User: The nanobody covers a mostly helical face of the target, Plasmid stabilization system from Nitrosomonadales. What does that surface offer a binder? These are the two chains at the outset.
Target sequence: MPVRFASSAEADLLDLWLVIAEDNLTAADTVLDSIYGTAMLIGTQPEMGRARPELAEGLRSFPTKTPYNIFYLPDSDGVIVIRVLRHARDIDAEFF
Starting nanobody: QVQLVESGGGLVQAGGSLRLSCAASGSITSVSVGGWYRQAPGKERELVAAISNRGRAAYADSVKGRFTISRDNAKNTVYLQMNSLKPEDTAVYYCNFRPFFLGRFSPGSGDYWGKGTPVTVSS

Backbone model:
Amino acid sequence: MPVRFASSAEADLLDLWLVIAEDNLTAADTVLDSIYGTAMLIGTQPEMGRARPELAEGLRSFPTKTPYNIFYLPDSDGVIVIRVLRHARDIDAEFF
Amino acid sequence: QVQLVESGGGLVQAGGSLRLSCAASGSITSVSVGGWYRQAPGKERELVAAISNRGRAAYADSVKGRFTISRDNAKNTVYLQMNSLKPEDTAVYYCNFRPFFLGRFSPGSGDYWGKGTPVTVSS
């Protein structure tokens, strides 16, 4: 299943990379790789994430092994990742 | 296919300022991290500053408050303003653009690096 990233998700990924890279470039790359791996897994089973209708219609979320959660929507023949946000953050529909 | 041209290096007295520029020719995706690294003789290349295409910047502790990175996306150019220079800042400065590809890196693809611009800060 194709996995696409919205510009908002790409911006999230670049920003989190920068925060981590200030301390450790290798760790920053490792976190990005982990998030990408989880996104690819979601593409194989798009329904595996938790439905989040309170945030947006059709939105699902799935935790990664990093401090970040993936937020995604169904797309014509796959998924599109909308945001990548820290899991401890208060999240509301305004983010979507 | 992408070439990076650094400019702005040279010899400067301690306490002085320099502004480095790095212009990219060719296509760089809008989603990329531009950065400056430096390498002093006998040392490993280290991050100095990096900036996303949306303007978020990160700095090495040794340069915070003295160096400012900026980016002009329309010109594919990254700048490093270096103020209050110290002899410890003496190094070859390399610019870099790291394209953000959804497949990480393709085999044989990678970061784009400049050839380096030397900076010497005399006491």

Reply: It offers a greasy strip with charges around it. Leu13, Leu14, Trp17, Leu18, Leu25 and Leu32 supply the nonpolar part, with Phe5 from a strand and Tyr36 adding aromatic rings. Glu10, Asp15, Glu22 and Asp29 make the surroundings acidic. So nonpolar side chains could suit the middle and positive ones the rim. All structures and outcomes here are computed by a model, not measured. Residues are numbered straight along each chain, not by an antibody scheme.

User: Step 1 is p.Arg54Trp, in the nanobody's CDR2. How does it fare?

Reply: Predicted binding is unchanged, so the template keeps Arg54. The model can't settle how the starting nanobody sits on the target, and tryptophan doesn't resolve that. With no dependable contacts before or after, there is nothing to explain the result by.

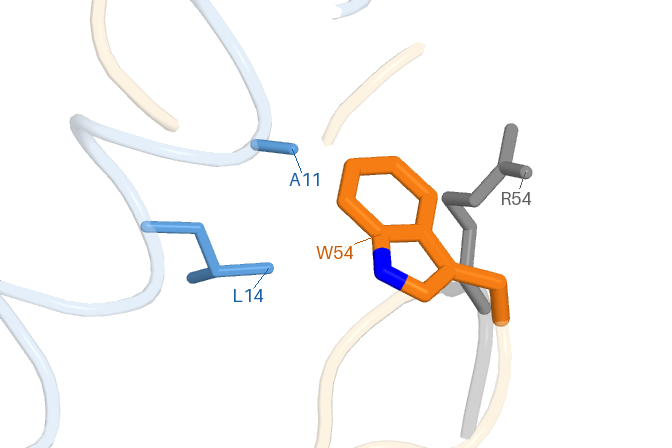
The p.Arg54Trp replacement with the target's Ala11 and Leu14: old side chain gray, new one orange, target residues blue. These views use one predicted model apiece and draw its polar contacts as dashes; a bond that most other predictions lack is treated as absent in the text.

User: Step 2 moves to CDR3 with p.Phe101Trp, one aromatic side chain for a larger one. What happens?

Reply: It scores level with the template, which stays as it was. The docking remains unresolved with either residue, so the contacts can't say whether the extra size matters.

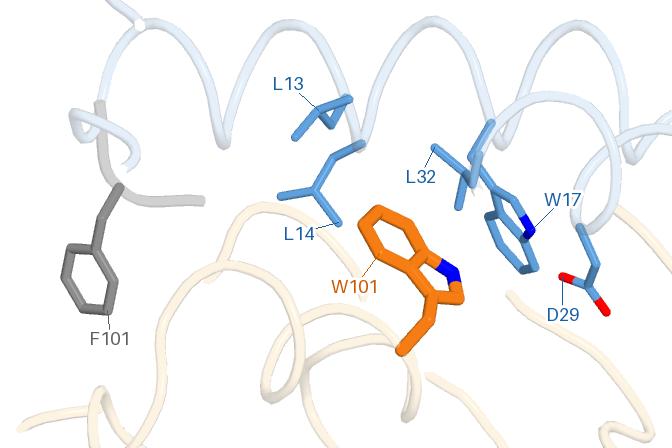
The p.Phe101Trp replacement, drawn with Leu13, Leu14, Trp17, Asp29 and Leu32 of the target.

User: Step 3 is p.Ser52Tyr, back in CDR2. Does a large aromatic side chain change anything there?

Reply: No, the model expects it neither to help nor to hurt, and Ser52 stays. The placement is still uncertain, so any contacts of Tyr52 would be guesswork.

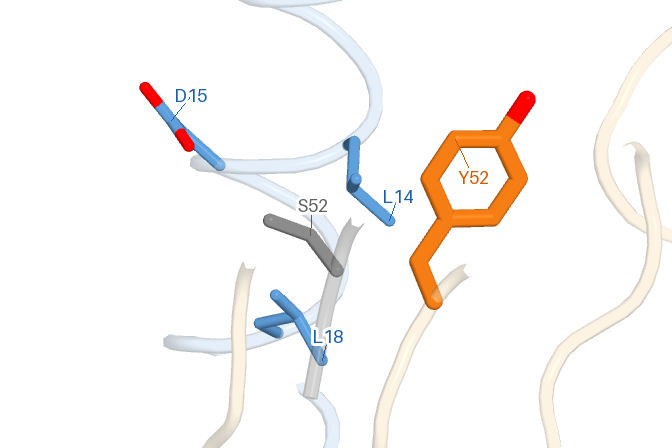
The p.Ser52Tyr replacement, drawn with Leu14, Asp15 and Leu18 of the target.

User: Step 4 joins p.Arg56Lys + p.Arg104Lys, one in CDR2 and one in CDR3. Both keep a positive charge. What is the outcome?

Reply: The pair is predicted to boost binding by a large margin, and it becomes the template. The model now finds a confident placement: Lys56 lies against the target's Asp15 and Leu18, and Lys104 against Tyr36. A positive, partly greasy side chain plausibly suits both spots, but arginine is also positive, and its earlier contacts are unknown. Why lysine does better stays open, as does each replacement's share.

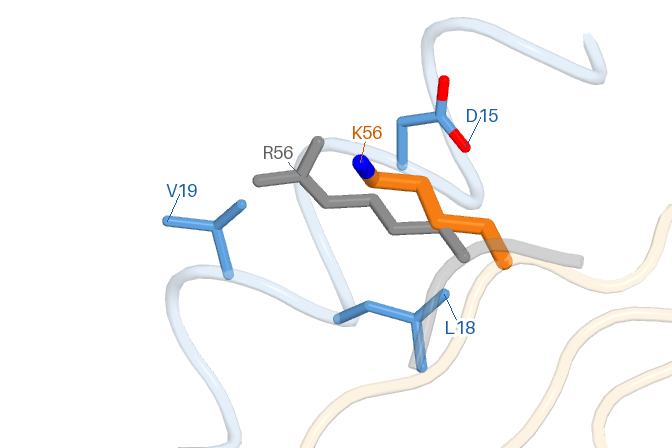
The p.Arg56Lys replacement, drawn with Asp15, Leu18 and Val19 of the target.

User: Step 5 combines p.Ser32Arg + p.Phe100Tyr, in CDR1 and CDR3. In the template, Ser32 has no lasting contact, while Phe100 rests on Glu10, Leu13 and Leu14. What does the pair do?

Reply: It is predicted to bind worse than the template, so both replacements are dropped. Arg32 does form a salt bridge with Glu10, but Tyr100 loses its predecessor's contacts. Lys104 also leaves Tyr36, and Phe105 leaves Leu14. New contacts from Arg98 to Trp17 and Leu102 to Phe5 don't make up for this. One likely reason is that a single charge pair is a poor exchange for lost nonpolar packing, though the two replacements can't be judged separately.

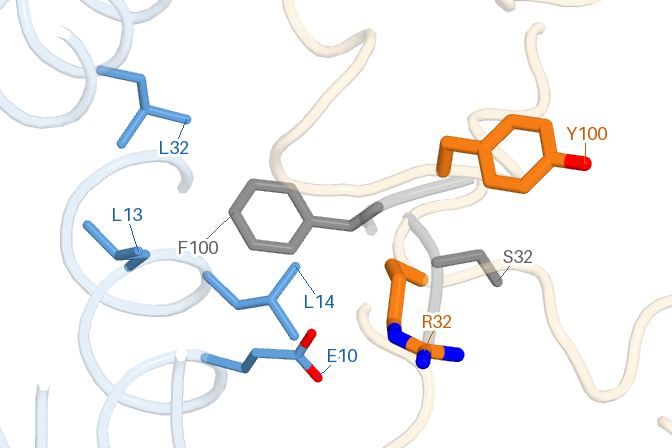
The p.Ser32Arg + p.Phe100Tyr replacements, drawn with Glu10, Leu13, Leu14 and Leu32 of the target.

User: Step 6 is p.Val31Tyr + p.Phe100Tyr. Val31, in CDR1, only brushes Glu10 and Leu14. How does this pair score?

Reply: Far below the template, which keeps Val31 and Phe100. The model loses its confident placement altogether. Tyrosine is bulkier than valine and more polar than phenylalanine, and either change could be the cause. p.Phe100Tyr has now appeared in two losing pairs, but never alone.

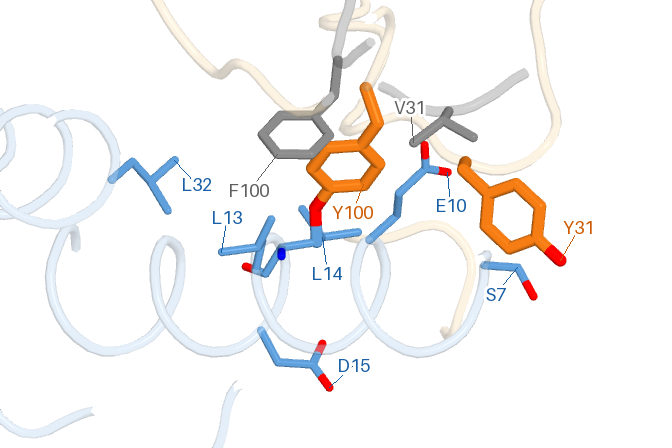
The p.Val31Tyr + p.Phe100Tyr replacements, drawn with Ser7, Glu10, Leu13, Leu14, Asp15 and Leu32 of the target.

User: Step 7 is p.Phe105Tyr alone. Phe105 is in CDR3, against Leu14, Trp17 and Leu32. What does the added hydroxyl do?

Reply: It is expected to hurt, and Phe105 stays. Tyr105 hydrogen-bonds to both the backbone and the side chain of Asp33 and touches Tyr36, but gives up the Leu14, Trp17 and Leu32 contacts. Phe100 also leaves Glu10, and Lys104 leaves Tyr36. The polar hydroxyl probably favors the Asp33 side over the greasy patch.

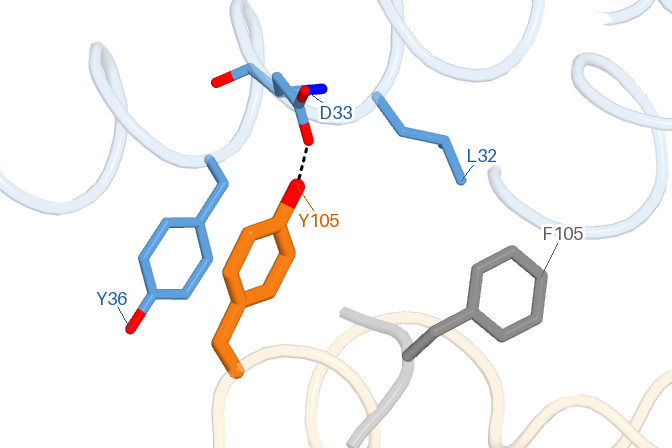
The p.Phe105Tyr replacement, drawn with Leu32, Asp33 and Tyr36 of the target.

User: Step 8 pairs p.Lys56Leu in CDR2 with p.Gly103Tyr in CDR3. Gly103 lightly touches Phe5, Glu10, Leu13 and Tyr36. What is the result?

Reply: Predicted binding is reduced, and the template keeps Lys56 and Gly103. Leu56 still reaches Asp15 and Leu18, but without a charge to offer Asp15. Tyr103 merely grazes Tyr36. Elsewhere, Lys64 loses its salt bridge with Glu22, and Phe105 its hold on Leu14. Lys104 trades Tyr36 for a salt bridge with Asp33. The pairing hides which replacement costs more.

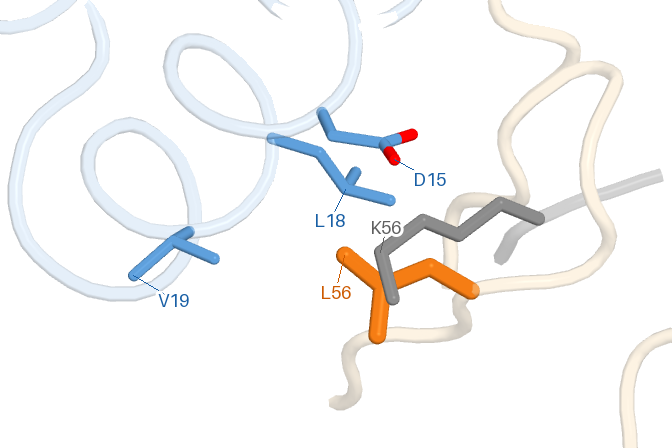
The p.Lys56Leu replacement, drawn with Asp15, Leu18 and Val19 of the target.

User: Step 9 tests position 56 by itself, with p.Lys56Asn. Asparagine is polar but short and uncharged. Does it hold?

Reply: It doesn't: the variant scores far below the template, and Lys56 remains. No dependable placement survives, so the contacts with Asp15 and Leu18 can no longer be counted on. Asparagine probably lacks both the reach and the charge that lysine brings to this spot.

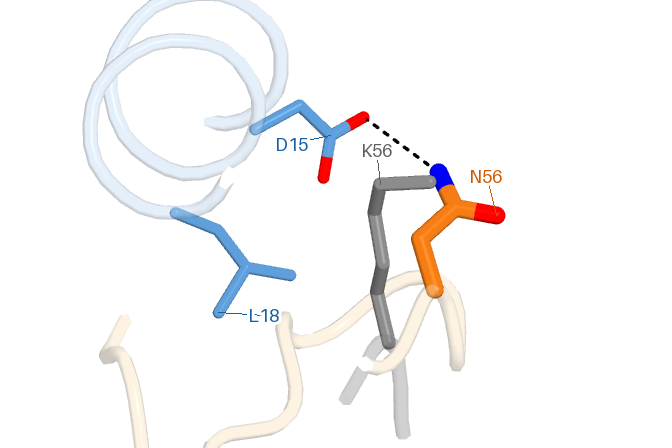
The p.Lys56Asn replacement, drawn with Asp15 and Leu18 of the target.

User: Step 10 is p.Ala58Tyr, also in CDR2. Ala58 sits on Leu18 and Glu22. What does a much larger residue do?

Reply: It is predicted to diminish binding severely, so Ala58 stays. The confident placement disappears. A likely reading is that this close spot has no room for a big side chain.

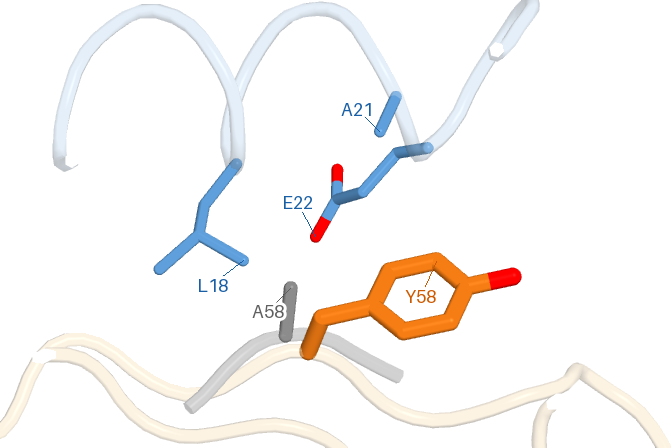
The p.Ala58Tyr replacement, drawn with Leu18, Ala21 and Glu22 of the target.

User: Step 11 puts another large aromatic residue at the same place, p.Ala58Trp. Same question.

Reply: This too is predicted to bind much worse, and alanine is kept. Again the model can't place the nanobody with confidence. Tryptophan has no hydroxyl, so tyrosine's polarity is unlikely to be the whole problem; size is the simpler inference.

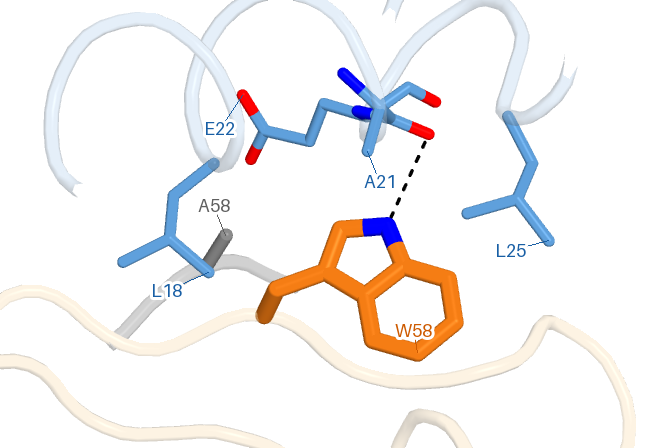
The p.Ala58Trp replacement, drawn with Leu18, Ala21, Glu22 and Leu25 of the target.

User: Step 12 is p.Gly103Thr, in CDR3, a modest gain in size. How does it do?

Reply: Badly: it scores far below the template, and Gly103 stays. The placement is lost, along with glycine's light contacts. Even a medium side chain may be too much here, or the loop may need glycine's flexibility.

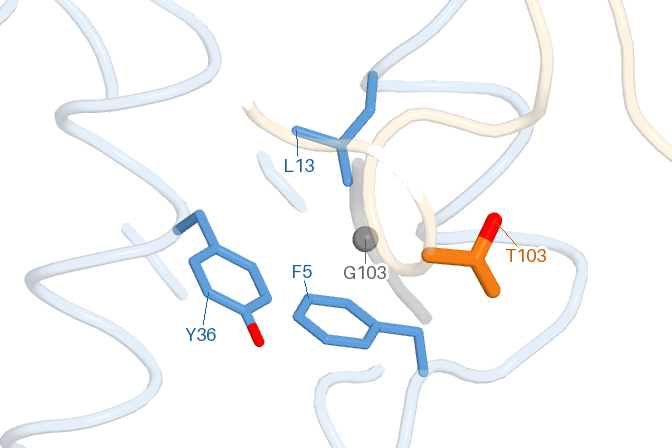
The p.Gly103Thr replacement, drawn with Phe5, Leu13 and Tyr36 of the target.

User: Step 13 is p.Ser106Thr, near the end of CDR3. Ser106 has no lasting contact with the target. Can this matter?

Reply: Predicted binding is improved by a large margin, and Thr106 joins the template. Yet Thr106 doesn't hold onto the target either. The one listed change is that Val33 now rests on Leu14, which hardly accounts for so large a gain. An indirect effect on the loop is possible, but the contacts don't show one.

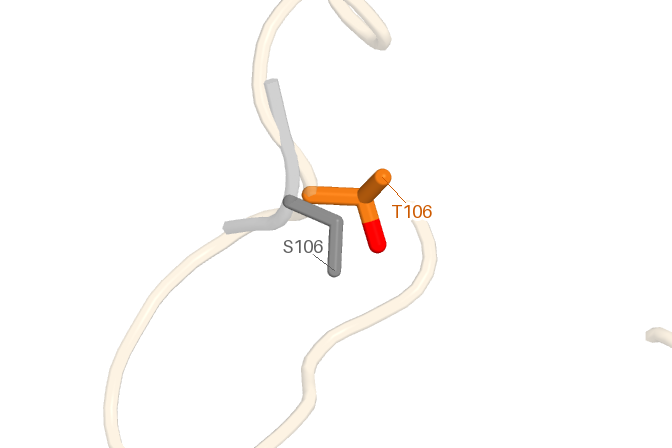
The p.Ser106Thr replacement, with no target residue close enough to be drawn.

User: Step 14 is p.Ser32Asn, in CDR1, where serine just skims Leu14. What does asparagine do?

Reply: It scores above the template, a plain gain, and is carried forward. Asn32 skims Leu14 just as serine did, so the contacts leave the improvement unexplained.

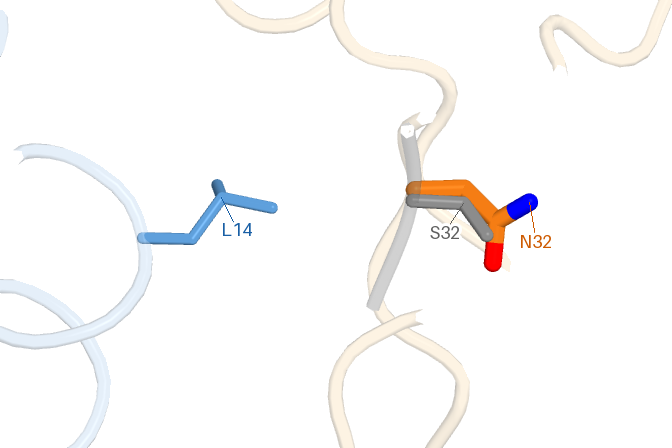
The p.Ser32Asn replacement, drawn with Leu14 of the target.

User: Step 15 is p.Lys104Pro, in CDR3. Lys104 rests on Tyr36. What follows?

Reply: The replacement is expected to hurt badly, so Lys104 stays. The model no longer finds a dependable placement. Proline is short, uncharged and rigid, so it probably can't stand in for lysine's long side chain at Tyr36.

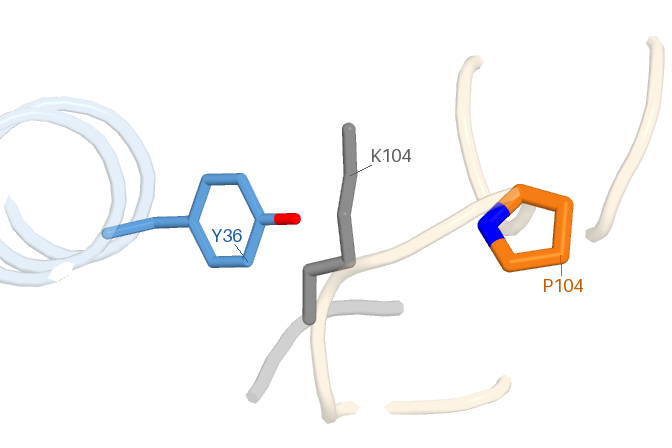
The p.Lys104Pro replacement, drawn with Tyr36 of the target.

User: Step 16 returns to p.Phe105Tyr, now on the updated template. Does the new background change the answer?

Reply: Not in direction: it is predicted to bind far worse, and Phe105 stays. Tyr105 again hydrogen-bonds to Asp33, side chain and backbone, and touches Tyr36 while leaving Leu14, Trp17 and Leu32. Lys56 gains a salt bridge with Asp15, and Phe100 shifts onto Trp17 and Leu32, but Phe100 loses Glu10 and Lys104 loses Tyr36. The polar gains seem not to repay the lost greasy contact.

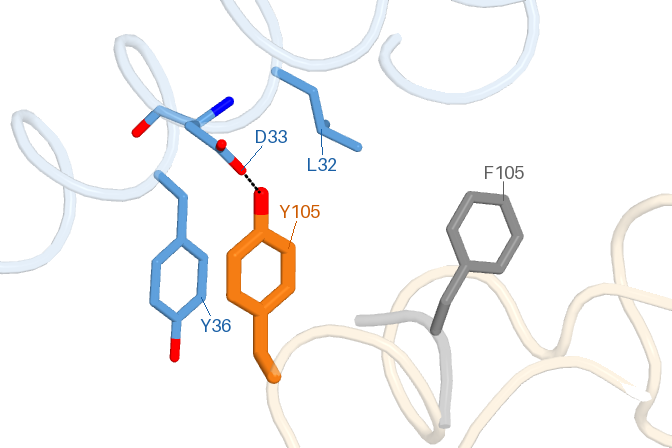
The p.Phe105Tyr replacement on the updated template, drawn with Leu32, Asp33 and Tyr36 of the target.

User: Step 17 is p.Leu102Phe + p.Lys104Pro, both in CDR3. Leu102 lightly touches Phe5, Glu10 and Tyr36. What does the pair do?

Reply: Binding is predicted to be far weaker, and neither replacement is kept. Phe102 does settle against Phe5, but Pro104 has no lasting contact. Val31 also leaves Leu14, and Phe105 leaves Leu14 and Trp17. Since p.Lys104Pro alone is also heavily penalized, losing lysine may be enough to explain this. The effect of p.Leu102Phe alone is unknown.

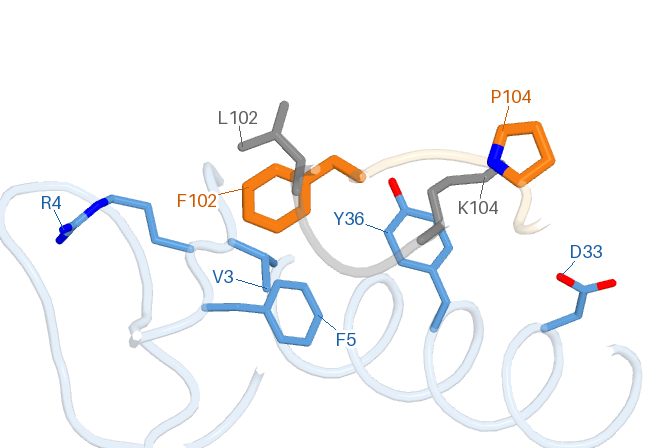
The p.Leu102Phe + p.Lys104Pro replacements, drawn with Val3, Arg4, Phe5, Asp33 and Tyr36 of the target.

User: Step 18 is p.Phe105Arg, a long positive side chain facing an acidic neighborhood. How does it score?

Reply: Far below the template, which keeps Phe105. Arg105 lies against Asp29 and forms a salt bridge with Asp33, but abandons Leu14, Trp17 and Leu32. Phe100 leaves Glu10 and Lys104 leaves Tyr36, despite new contacts from Arg98 to Trp17, Phe100 to Leu32 and Leu102 to Leu13. As with tyrosine, a polar contact probably can't replace the greasy one.

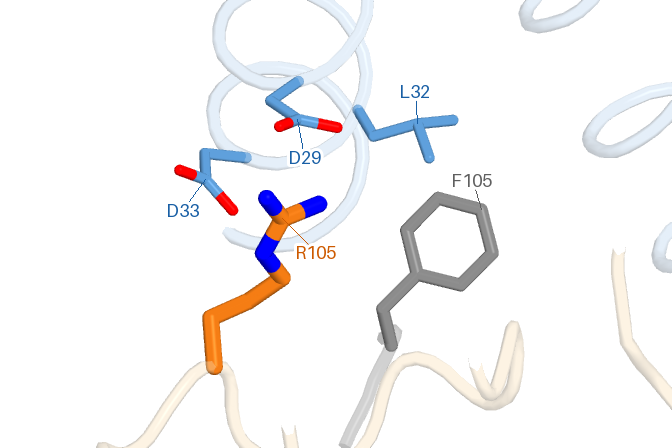
The p.Phe105Arg replacement, drawn with Asp29, Leu32 and Asp33 of the target.

User: Which design is best overall, then?

Reply: The template after step 14, which carries p.Ser32Asn + p.Arg56Lys + p.Arg104Lys + p.Ser106Thr. It is predicted to bind far better than the starting nanobody, with a confident placement.
Best design: QVQLVESGGGLVQAGGSLRLSCAASGSITSVNVGGWYRQAPGKERELVAAISNRGKAAYADSVKGRFTISRDNAKNTVYLQMNSLKPEDTAVYYCNFRPFFLGKFTPGSGDYWGKGTPVTVSS

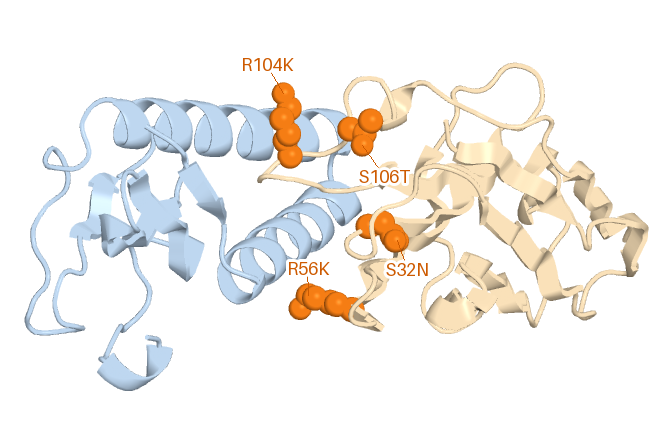
The whole complex, with the target pale blue, the nanobody pale orange and the side chains that differ from the start as orange spheres.

User: What does this target want from a binder?

Reply: The predictions favor a greasy center with positive charges around it. Phe105 is the clearest anchor, on Leu14, Trp17 and Leu32: both tyrosine and arginine gain polar contacts there and still lose. Phe100, on Glu10, Leu13 and Leu14, also looks best left as phenylalanine, though tyrosine was seen there only in pairs. Val31 and Val33 add nonpolar contact around Leu14.

Positions 56 and 104 favor lysine, against Asp15 and Leu18 and against Tyr36. Asparagine at 56 and proline at 104 are heavily penalized; leucine at 56 was judged only alongside another replacement. Arg98 and Lys64 add salt bridges with Asp29 and Glu22, and the backbone of Tyr59 hydrogen-bonds to Glu22.

Position 58 wants something small, since both large aromatics cost the placement. Gly103 is best left alone: threonine fails there, and tyrosine lost as part of a pair. Asn32 and Thr106 are worth keeping, though their contacts don't explain why. Above all, the predictions advise against trading the greasy contacts of Phe105 for a new hydrogen bond or salt bridge.